User: What makes a minibinder better against this target, a putative restriction endonuclease domain-containing protein from Acidobacteriaceae, possibly just one domain of it?
Target sequence: MATTPALMTMEQYLHTSFHPDVDFVDGDLQKRNLGEFDHGHLQGLLFAWFLQRMSSTRLIPVVEQRIRVSDRNVRICDVAVVSADAPREQVTMSAPVICIEILSPEDRIARAETVLADYRSMGVPNIWLIDPFRRAAYFFDGSGLHHALDNTLRIAETELALEMDNLFSALDDTKR
Starting binder, 70 residues: MTKDERFNIAEKLFKELYLKYFGKDDYDDFTKDDQKELNKIAKDFNNGKISVSEFEKALSDFLKEVAEKQ

Predicted starting complex, target first:
């Protein structure tokens, strides 16, 4: 008799609450590194930036959103930004306009790329990675990860740009 | 030169020079202070304060210095 470790099905995962929530990767539950103050506060700053512009842009920010990126994978997105014109889904299955990942203290950029690739595979046009410790911003597309050298992140097909140095400065101001 | 043209030039030069001095493309080698200096050089170029040749020299000198500290 073969003894195989039991894997969770997608159906079981979707009907299970986790605290904190976890990624689902082909039956494997993957814990996320815990964020600390800088991660959580920056997540809030990103949410607020989009919230303040929601009626003019028709972009809706959501924090800690379950995104079913494929038939086999669900990722917990730090900040997802969806179109007001898109279907409203409790577990997001339509590609968001923007997926934002924020590095935690123990994260490495190379490890984050697997998550970013999942967002790309479902067709997310703007995929951002933020490093609050190095004060750096990156975007990801079909040619891989790109360093936004001036910390400006641009939203495809719009004139909108987020200057991350403003958000990093706001984060720094909390430490006075 | 348009903002998009400057951005594309900056990205291309950065990738080429980074690979030259670090031999990789994972971008894990910068401290917070290194990133701050990089941002200033890139902003000066993107805002038209320095030429392409001035940008390439500044970027090359910066990356060489960071790589030598590794």
């Amino acid at each position: 008799m073969a003894t195989t470790p039991a894997l969770m099905t997608m159906e079981q995962y979707l009907h299970t609450s986790f605290h904190p929530d976890v990624d689902f990767v082909d039956g494997d539950l993957q814990k996320r590194n815990l964020g600390e103050f800088d991660h959580g506060h920056l997540q809030g700053l990103l949410f607020a930036w989009f919230l303040q512009r929601m009626s003019s842009t028709r972009l809706i920010p959501v924090v800690e959103q379950r995104i079913r990126v494929s038939d086999r994978n669900v990722r917990i997105c730090d900040v997802a930004v969806v179109s007001a014109d898109a279907p409203r889904e409790q577990v997001t299955m339509s590609a968001p306009v923007i997926c934002i990942e924020i590095l935690s203290p123990e994260d490495r950029i190379a490890r984050a790329e697997t998550v970013l690739a999942d967002y790309r595979s479902m067709g997310v046009p703007n995929i951002w990675l933020i490093d609050p410790f190095r004060r750096a911003a990156y975007f990801f597309d079909g040619s891989g990860l790109h360093h936004a050298l001036d910390n400006t992140l641009r939203i495809a097909e719009t004139e909108l740009a987020l200057e991350m140095d403003n958000l990093f400065s706001a984060l720094d101001d909390t430490k006075r | 030169m348009t903002k998009d043209e400057r951005f594309n030039i900056a990205e291309k030069l950065f990738k080429e020079l980074y690979l030259k001095y670090f031999g990789k493309d994972d971008y894990d080698d910068f401290t917070k202070d290194d990133q701050k200096e990089l941002n200033k050089i890139a902003k000066d170029f993107n805002n038209g304060k320095i030429s392409v040749s001035e940008f390439e020299k500044a970027l090359s000198d910066f990356l060489k210095e960071v790589a030598e500290k590794q």
Where does the binder sit?

Model: Two binder helices and the loop between them cover a mixed surface. The target offers positive charge (R108, R134, R135, R154), two histidines (H146, H147), greasy or aromatic patches (Y138, F139, L149) and acids (D150, D165). On the binder, helix 1 brings F7, E11, F14 and K15; the loop brings Y27, D28 and F30; helix 2 brings K32, Q35, L38, N39, A42, K43 and N46. Nothing here is measured in a lab: the structures are computed, and each effect is called from a structure prediction model's score for the interface.

User: Take F to Y at position 14, in helix 1, together with D to E at position 28, in the loop. Can this pair be regarded as beneficial for engaging the target?

Model: Yes, strongly beneficial by prediction, and both replacements are carried forward. F14 packs on the target's H147 and L149; Y14 keeps that packing and adds a hydrogen bond to H147. D28 already pairs with the target's R108, and E28 keeps that salt bridge while also reaching the backbone of I109. Tyrosine's added polar group plausibly suits a histidine, but this mutant alone can't divide the credit.

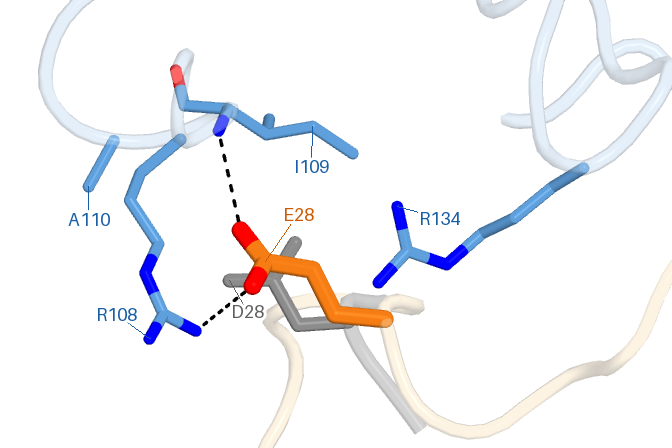
D to E at position 28, with the old side chain gray, the new one orange and the target's R108, I109, A110 and R134 blue. Here and below, any dashes link polar atoms that lie close in one sampled model; the discussion ignores those that don't recur across predictions.

User: How's binding affected by D to T at position 26, in the same loop?

Model: Very negatively, the model predicts, so the current lead stays. D26 makes only slight contact with the target's I109, and T26 makes no steady contact. The larger change is elsewhere: F7 loses the target's F139, and E11 swaps H146 for a salt bridge with R154. New charged contacts appear too, so the contact list doesn't really explain so large a drop.

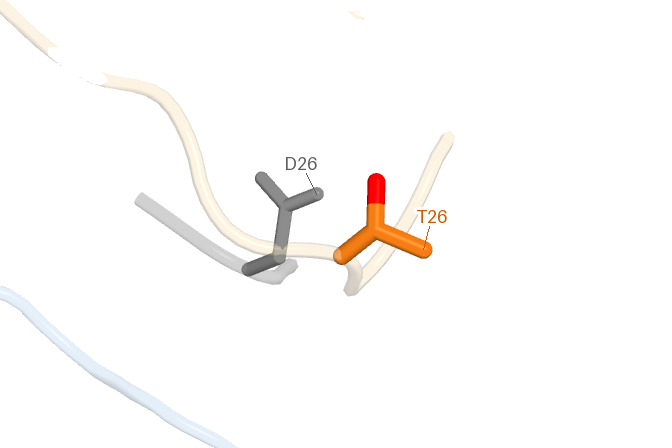
D to T at position 26, with no target residue close enough to be drawn.

User: Would E to Y at position 28 leave the binder holding the target any differently from the current lead?

Model: Yes, more weakly, by prediction; E28 stays. E28 has its salt bridge with the target's R108 and its contacts with I109 and R134. Y28 loses them all and only grazes Y138, while Y14 also lets go of H147. A likely reason is that tyrosine has no negative charge to offer R108.

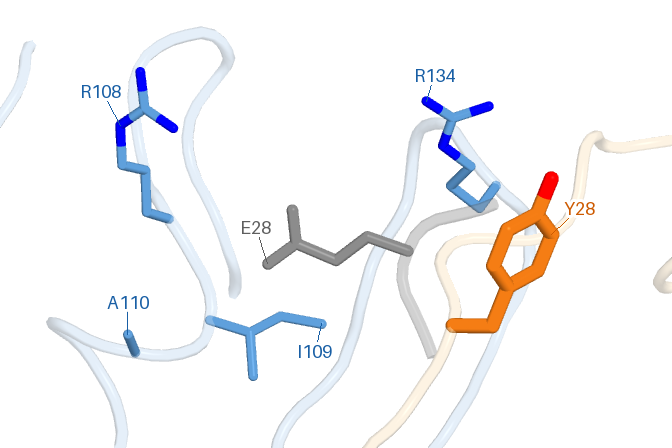
E to Y at position 28, near the target's R108, I109, A110 and R134.

User: Say what F to W at position 7, in helix 1, does to the interaction when joined by N to Y at position 46, in helix 2.

Model: The pair is predicted to tighten it, and both replacements join the current lead. F7 packs on the target's F139, and so does the larger W7. N46 hydrogen-bonds to the target's D150, whereas Y46 packs against it. D4 also gains a salt bridge with R154, and Q35 a hydrogen bond to the backbone of L149. More aromatic surface may help, but the two replacements aren't separated here.

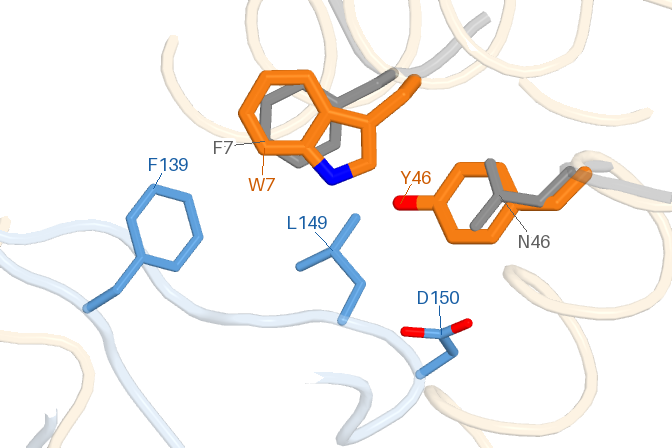
F to W at position 7 and N to Y at position 46, with the target's F139, L149 and D150.

User: Where does the mutant with E to D at position 28 land relative to the current lead?

Model: About on par, by prediction, so E28 remains. D28 gives up the side chain's hydrogen bond to the backbone of the target's I109, but still packs on I109 and keeps its own backbone bonded to R134. The shorter acid seems to do nearly the same job. That hints that Y14 brings much of the first gain, though the comparison is made in a later background.

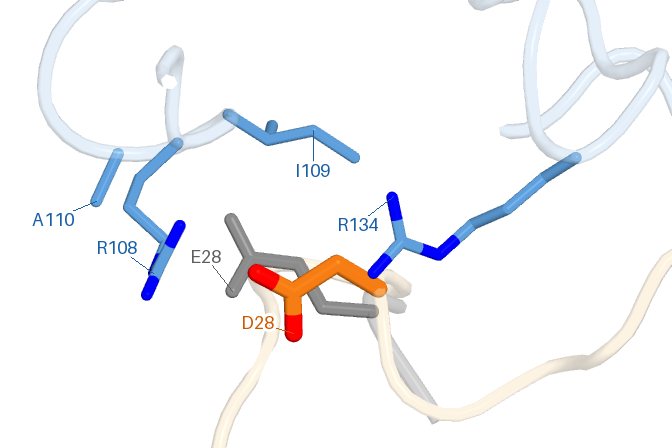
E to D at position 28, with the target's R108, I109, A110 and R134.

User: How should a mutant with A to G at position 10, in helix 1, and E to Q at position 28 be ranked against the current lead?

Model: Roughly level with it in predicted binding, so neither replacement is kept. Position 10 only brushes the target's L149, as alanine or as glycine. Q28 hydrogen-bonds to R108 and to the backbone of I109, and keeps the backbone bond to R134. A neutral but polar side chain can apparently stand in for the acid, at least in this combination.

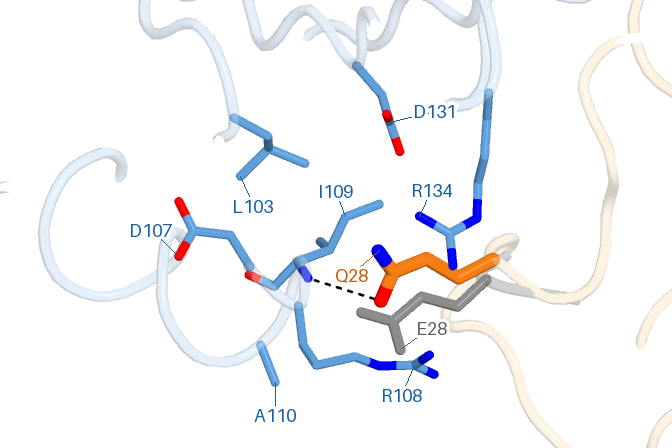
E to Q at position 28, among the target's L103, D107, R108, I109, A110, D131 and R134.

User: Can Y to A at position 27, in the loop, combined with A to V at position 42, in helix 2, be regarded as beneficial?

Model: No, it is predicted to be strongly detrimental, and the current lead stands. Y27 packs on the target's Y138, L145 and H147, and A42 lies against L149 and D150. With both replaced, the model gives no pose it trusts, so there are no new contacts to read. Alanine removes a large aromatic ring, a plausible loss, but valine's share is unknown.

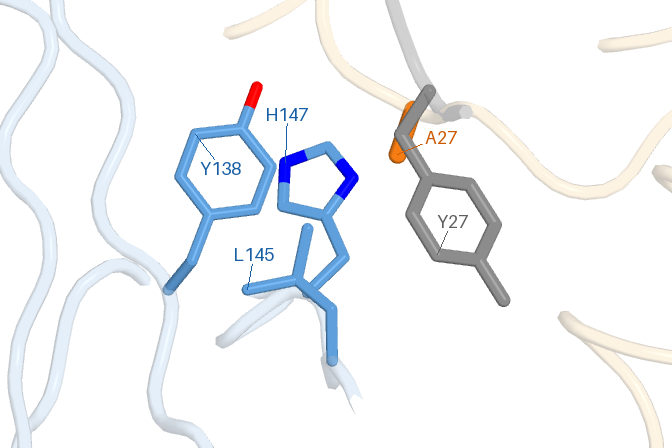
Y to A at position 27, beside the target's Y138, L145 and H147.

User: How's binding affected by E to N at position 11, in helix 1, plus Y to F at position 27?

Model: Very negatively, by prediction, and neither is adopted. E11 hydrogen-bonds to the target's H146, while N11 only skims F139, H147 and L149. F27 still packs on Y138 and L145 but loses H147 and the backbone bond to Y138. E28 lets go of I109 as well. Losing the acid beside a histidine may contribute, though the two replacements can't be told apart.

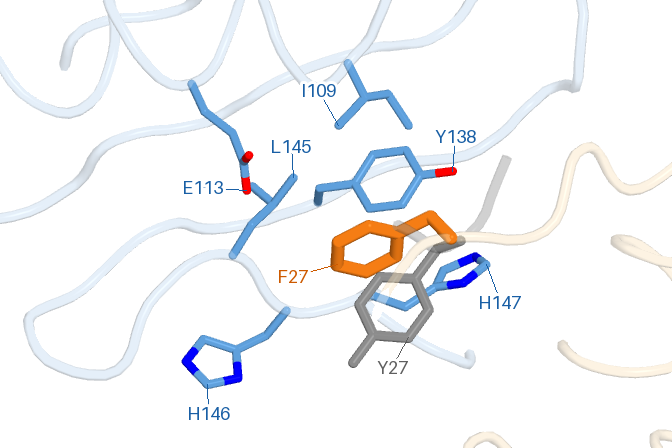
Y to F at position 27, with the target's I109, E113, Y138, L145, H146 and H147.

User: Would E to F at position 28 and A to L at position 42 leave the binder holding the target any differently?

Model: Yes, far more weakly, the prediction says; the current lead is unchanged. E28 serves R108, I109 and R134 on the target, and A42 fits against L149 and D150. The model finds no dependable pose for the mutant. Phenylalanine can't replace E28's charge or polar bonds, and leucine is bulkier than alanine, but the blame can't be shared out.

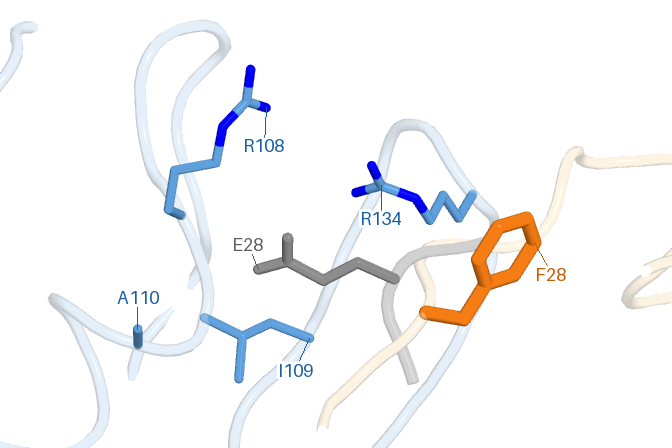
E to F at position 28, near the target's R108, I109, A110 and R134.

User: Say what E to K at position 28 does alongside L to I at position 38, in helix 2.

Model: Together they are predicted to loosen the interaction badly, so both are dropped. E28 faces the target's R108, and L38 packs on L149. Again no trustworthy pose emerges. Putting a positive lysine near an arginine invites repulsion, which is a reasonable suspicion, but isoleucine's part isn't isolated.

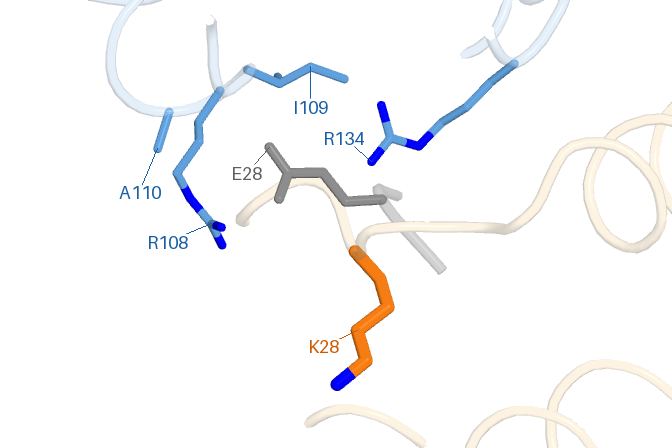
E to K at position 28, facing the target's R108, I109, A110 and R134.

User: Where does a mutant with K to V at position 3, near the start of helix 1, and E to D at position 28 land?

Model: Far below the current lead, by prediction, so the lead holds. K3 has only marginal contact with the target's R154, and the mutant's pose is too uncertain to interpret. D28 on its own comes out level, so suspicion falls on V3 or on the combination. The contacts don't say why.

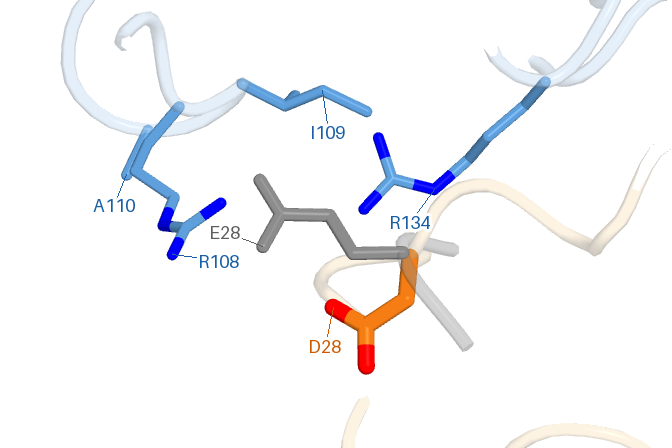
E to D at position 28, with the target's R108, I109, A110 and R134.

User: How should Q to P at position 35 with N to Q at position 39, both in helix 2, be ranked?

Model: Far below the current lead in predicted binding; neither goes forward. Q35 packs on the target's A136 and hydrogen-bonds to H147 and the backbone of L149. N39 packs on D150 and hydrogen-bonds to D165. The mutant has no reliable pose. Proline tends to disrupt helices, a likely factor, while the effect of Q39 stays hidden.

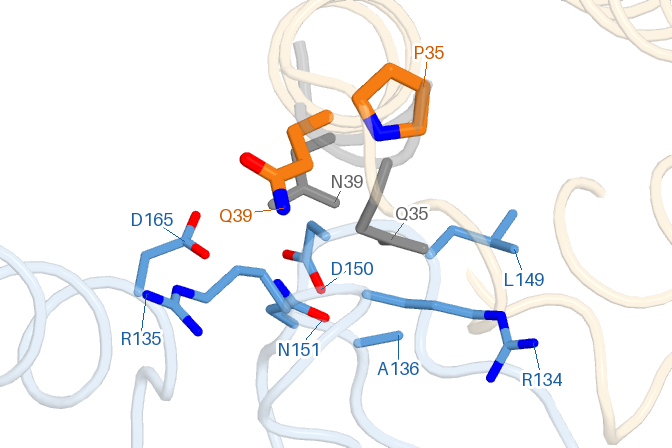
Q to P at position 35 and N to Q at position 39, with the target's R134, R135, A136, L149, D150, N151 and D165.

User: Can E to D at position 11 be regarded as beneficial?

Model: Yes, it is predicted to be beneficial, and D11 enters the current lead. The shorter acid makes the same kinds of contact as E11, a hydrogen bond to the target's H146 and packing against it. Elsewhere, K32 now packs on R134 and Q35 on N151. As a lone replacement it earns the credit, though the contacts only partly show why.

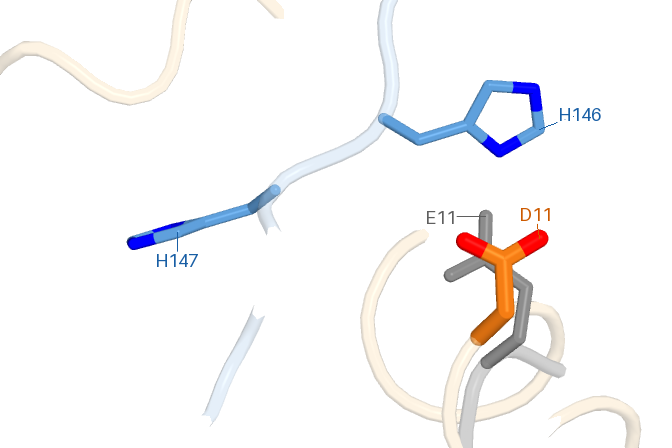
E to D at position 11, with the target's H146 and H147.

User: How's binding affected by L to M at position 38 and K to H at position 43, both in helix 2?

Model: Very negatively, by prediction, so L38 and K43 stay. M38 still packs on the target's L149 and also touches D150. K43 has a salt bridge with D150, which H43 trades for hydrogen bonds to H146 and the backbone of L145. W7 loses F139, and Q35 loses N151. Giving up the lysine's charge pairing may matter, but the pair is tested only together.

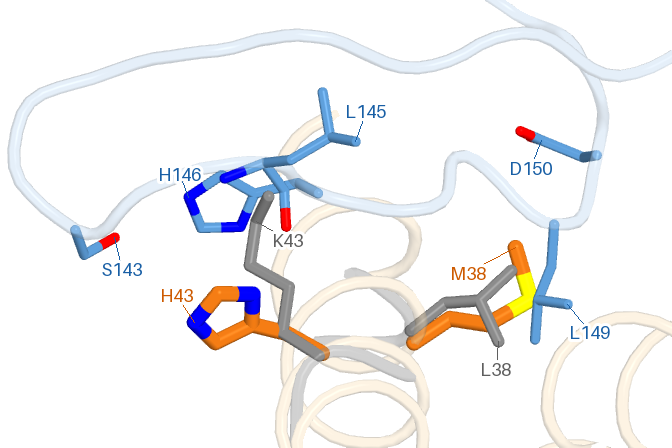
L to M at position 38 and K to H at position 43, with the target's S143, L145, H146, L149 and D150.

User: Would L to Y at position 38 alone leave the binder holding the target any differently?

Model: Yes, much more weakly, according to the prediction, and L38 is retained. L38 packs on the target's L149; with Y38 the model can't place the binder with confidence. Tyrosine is larger and more polar than leucine, so it probably suits this greasy contact poorly.

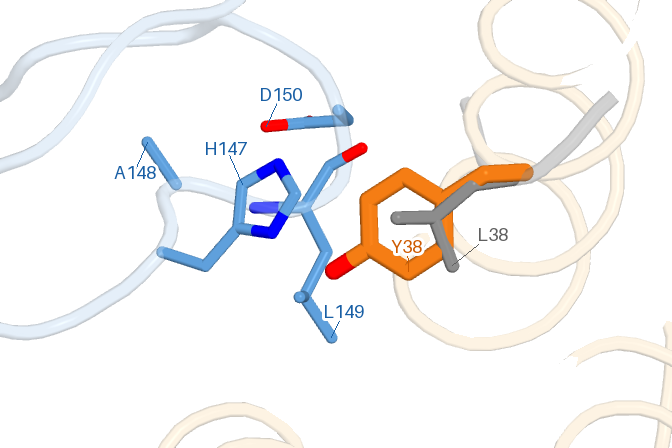
L to Y at position 38, near the target's H147, A148, L149 and D150.

User: Say what Y to S at position 27 and E to L at position 28 do to the interaction.

Model: They are predicted to loosen it, and the current lead is kept. S27 has no steady contact where Y27 packs on the target's Y138, L145 and H147. L28 packs on I109, R134 and Y138 but loses the salt bridge with R108. Small serine can't fill tyrosine's place, a likely part of the loss, with L28's share unresolved.

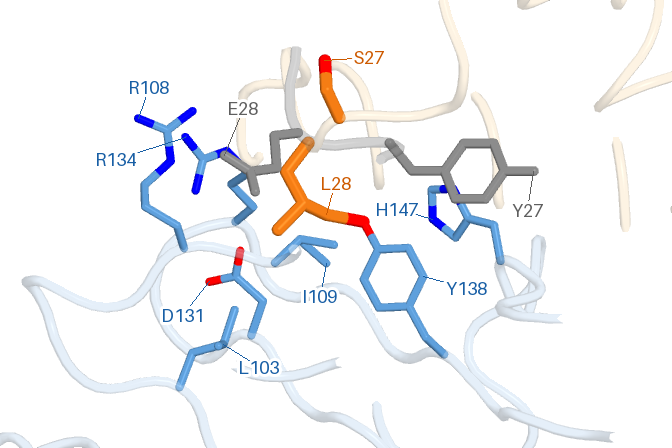
Y to S at position 27 and E to L at position 28, with the target's L103, R108, I109, D131, R134, Y138 and H147.

User: Where does a mutant with A to P at position 10 and Y to W at position 14, both in helix 1, land?

Model: Far below the current lead, by prediction; both are discarded. P10 still only brushes the target's L149. W14 packs on H147 and L149 but lacks Y14's hydrogen bond to H147, and K15 and Y27 lose contacts too. Proline within a helix is a plausible culprit, but W14 may share the blame.

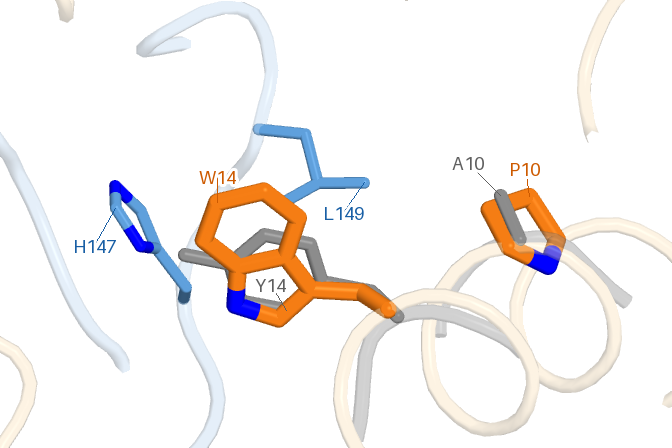
A to P at position 10 and Y to W at position 14, with the target's H147 and L149.

User: How should W to F at position 7 with E to D at position 28 be ranked?

Model: About level with the current lead in predicted binding, so W7 and E28 stay. F7 keeps packing on the target's R154 but not on F139. D28 still packs on I109 and keeps its backbone bond to R134, without E28's salt bridge to R108. Either aromatic seems workable at position 7.

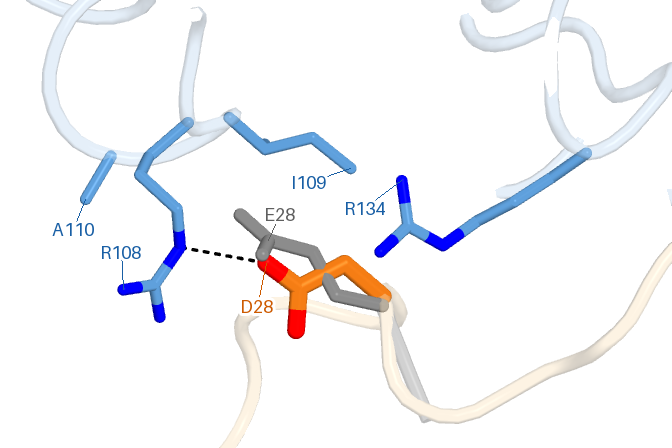
E to D at position 28, with the target's R108, I109, A110 and R134.

User: So which design is the overall best?

Model: The one carrying W7, D11, Y14, E28 and Y46, predicted to be far better than the start, with a confidently modelled interface.
Final binder: MTKDERWNIADKLYKELYLKYFGKDDYEDFTKDDQKELNKIAKDFYNGKISVSEFEKALSDFLKEVAEKQ

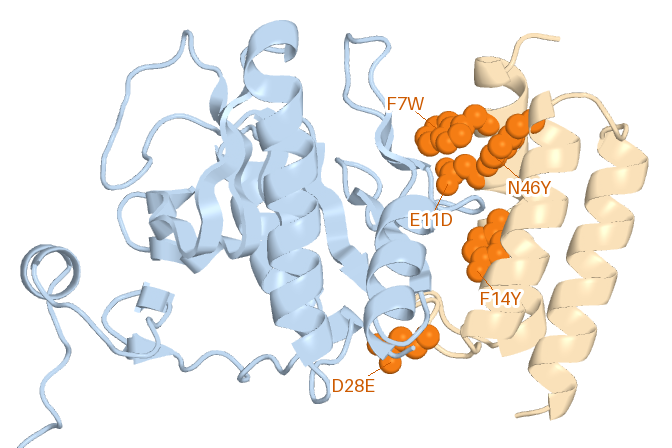
The whole final complex, target pale blue and binder pale orange, with the side chains that differ from the start as orange spheres.

User: What does this target want from a binder?

Model: The predictions favor a short acid at position 11 for H146, and tyrosine at 14 for H147 and L149. Position 28 wants an acid near R108. Glutamine also seems tolerated, while tyrosine alone does worse, and F, K and L fall in combinations. Y27 looks worth keeping beside Y138, L145 and H147, since A, F and S all fall, though always with partners.

In helix 2, leucine at 38 suits L149: Y38 fails alone, M38 and I38 in company. Small A42, polar Q35 and N39, and positive K43 near D150 are the safer choices, though none is tested alone. Position 7 accepts W or F, and Y46 arrives in a winning pair. Avoid threonine at 26, and be wary of proline inside the helices and of valine at 3. Whether any of these designs truly binds remains unknown.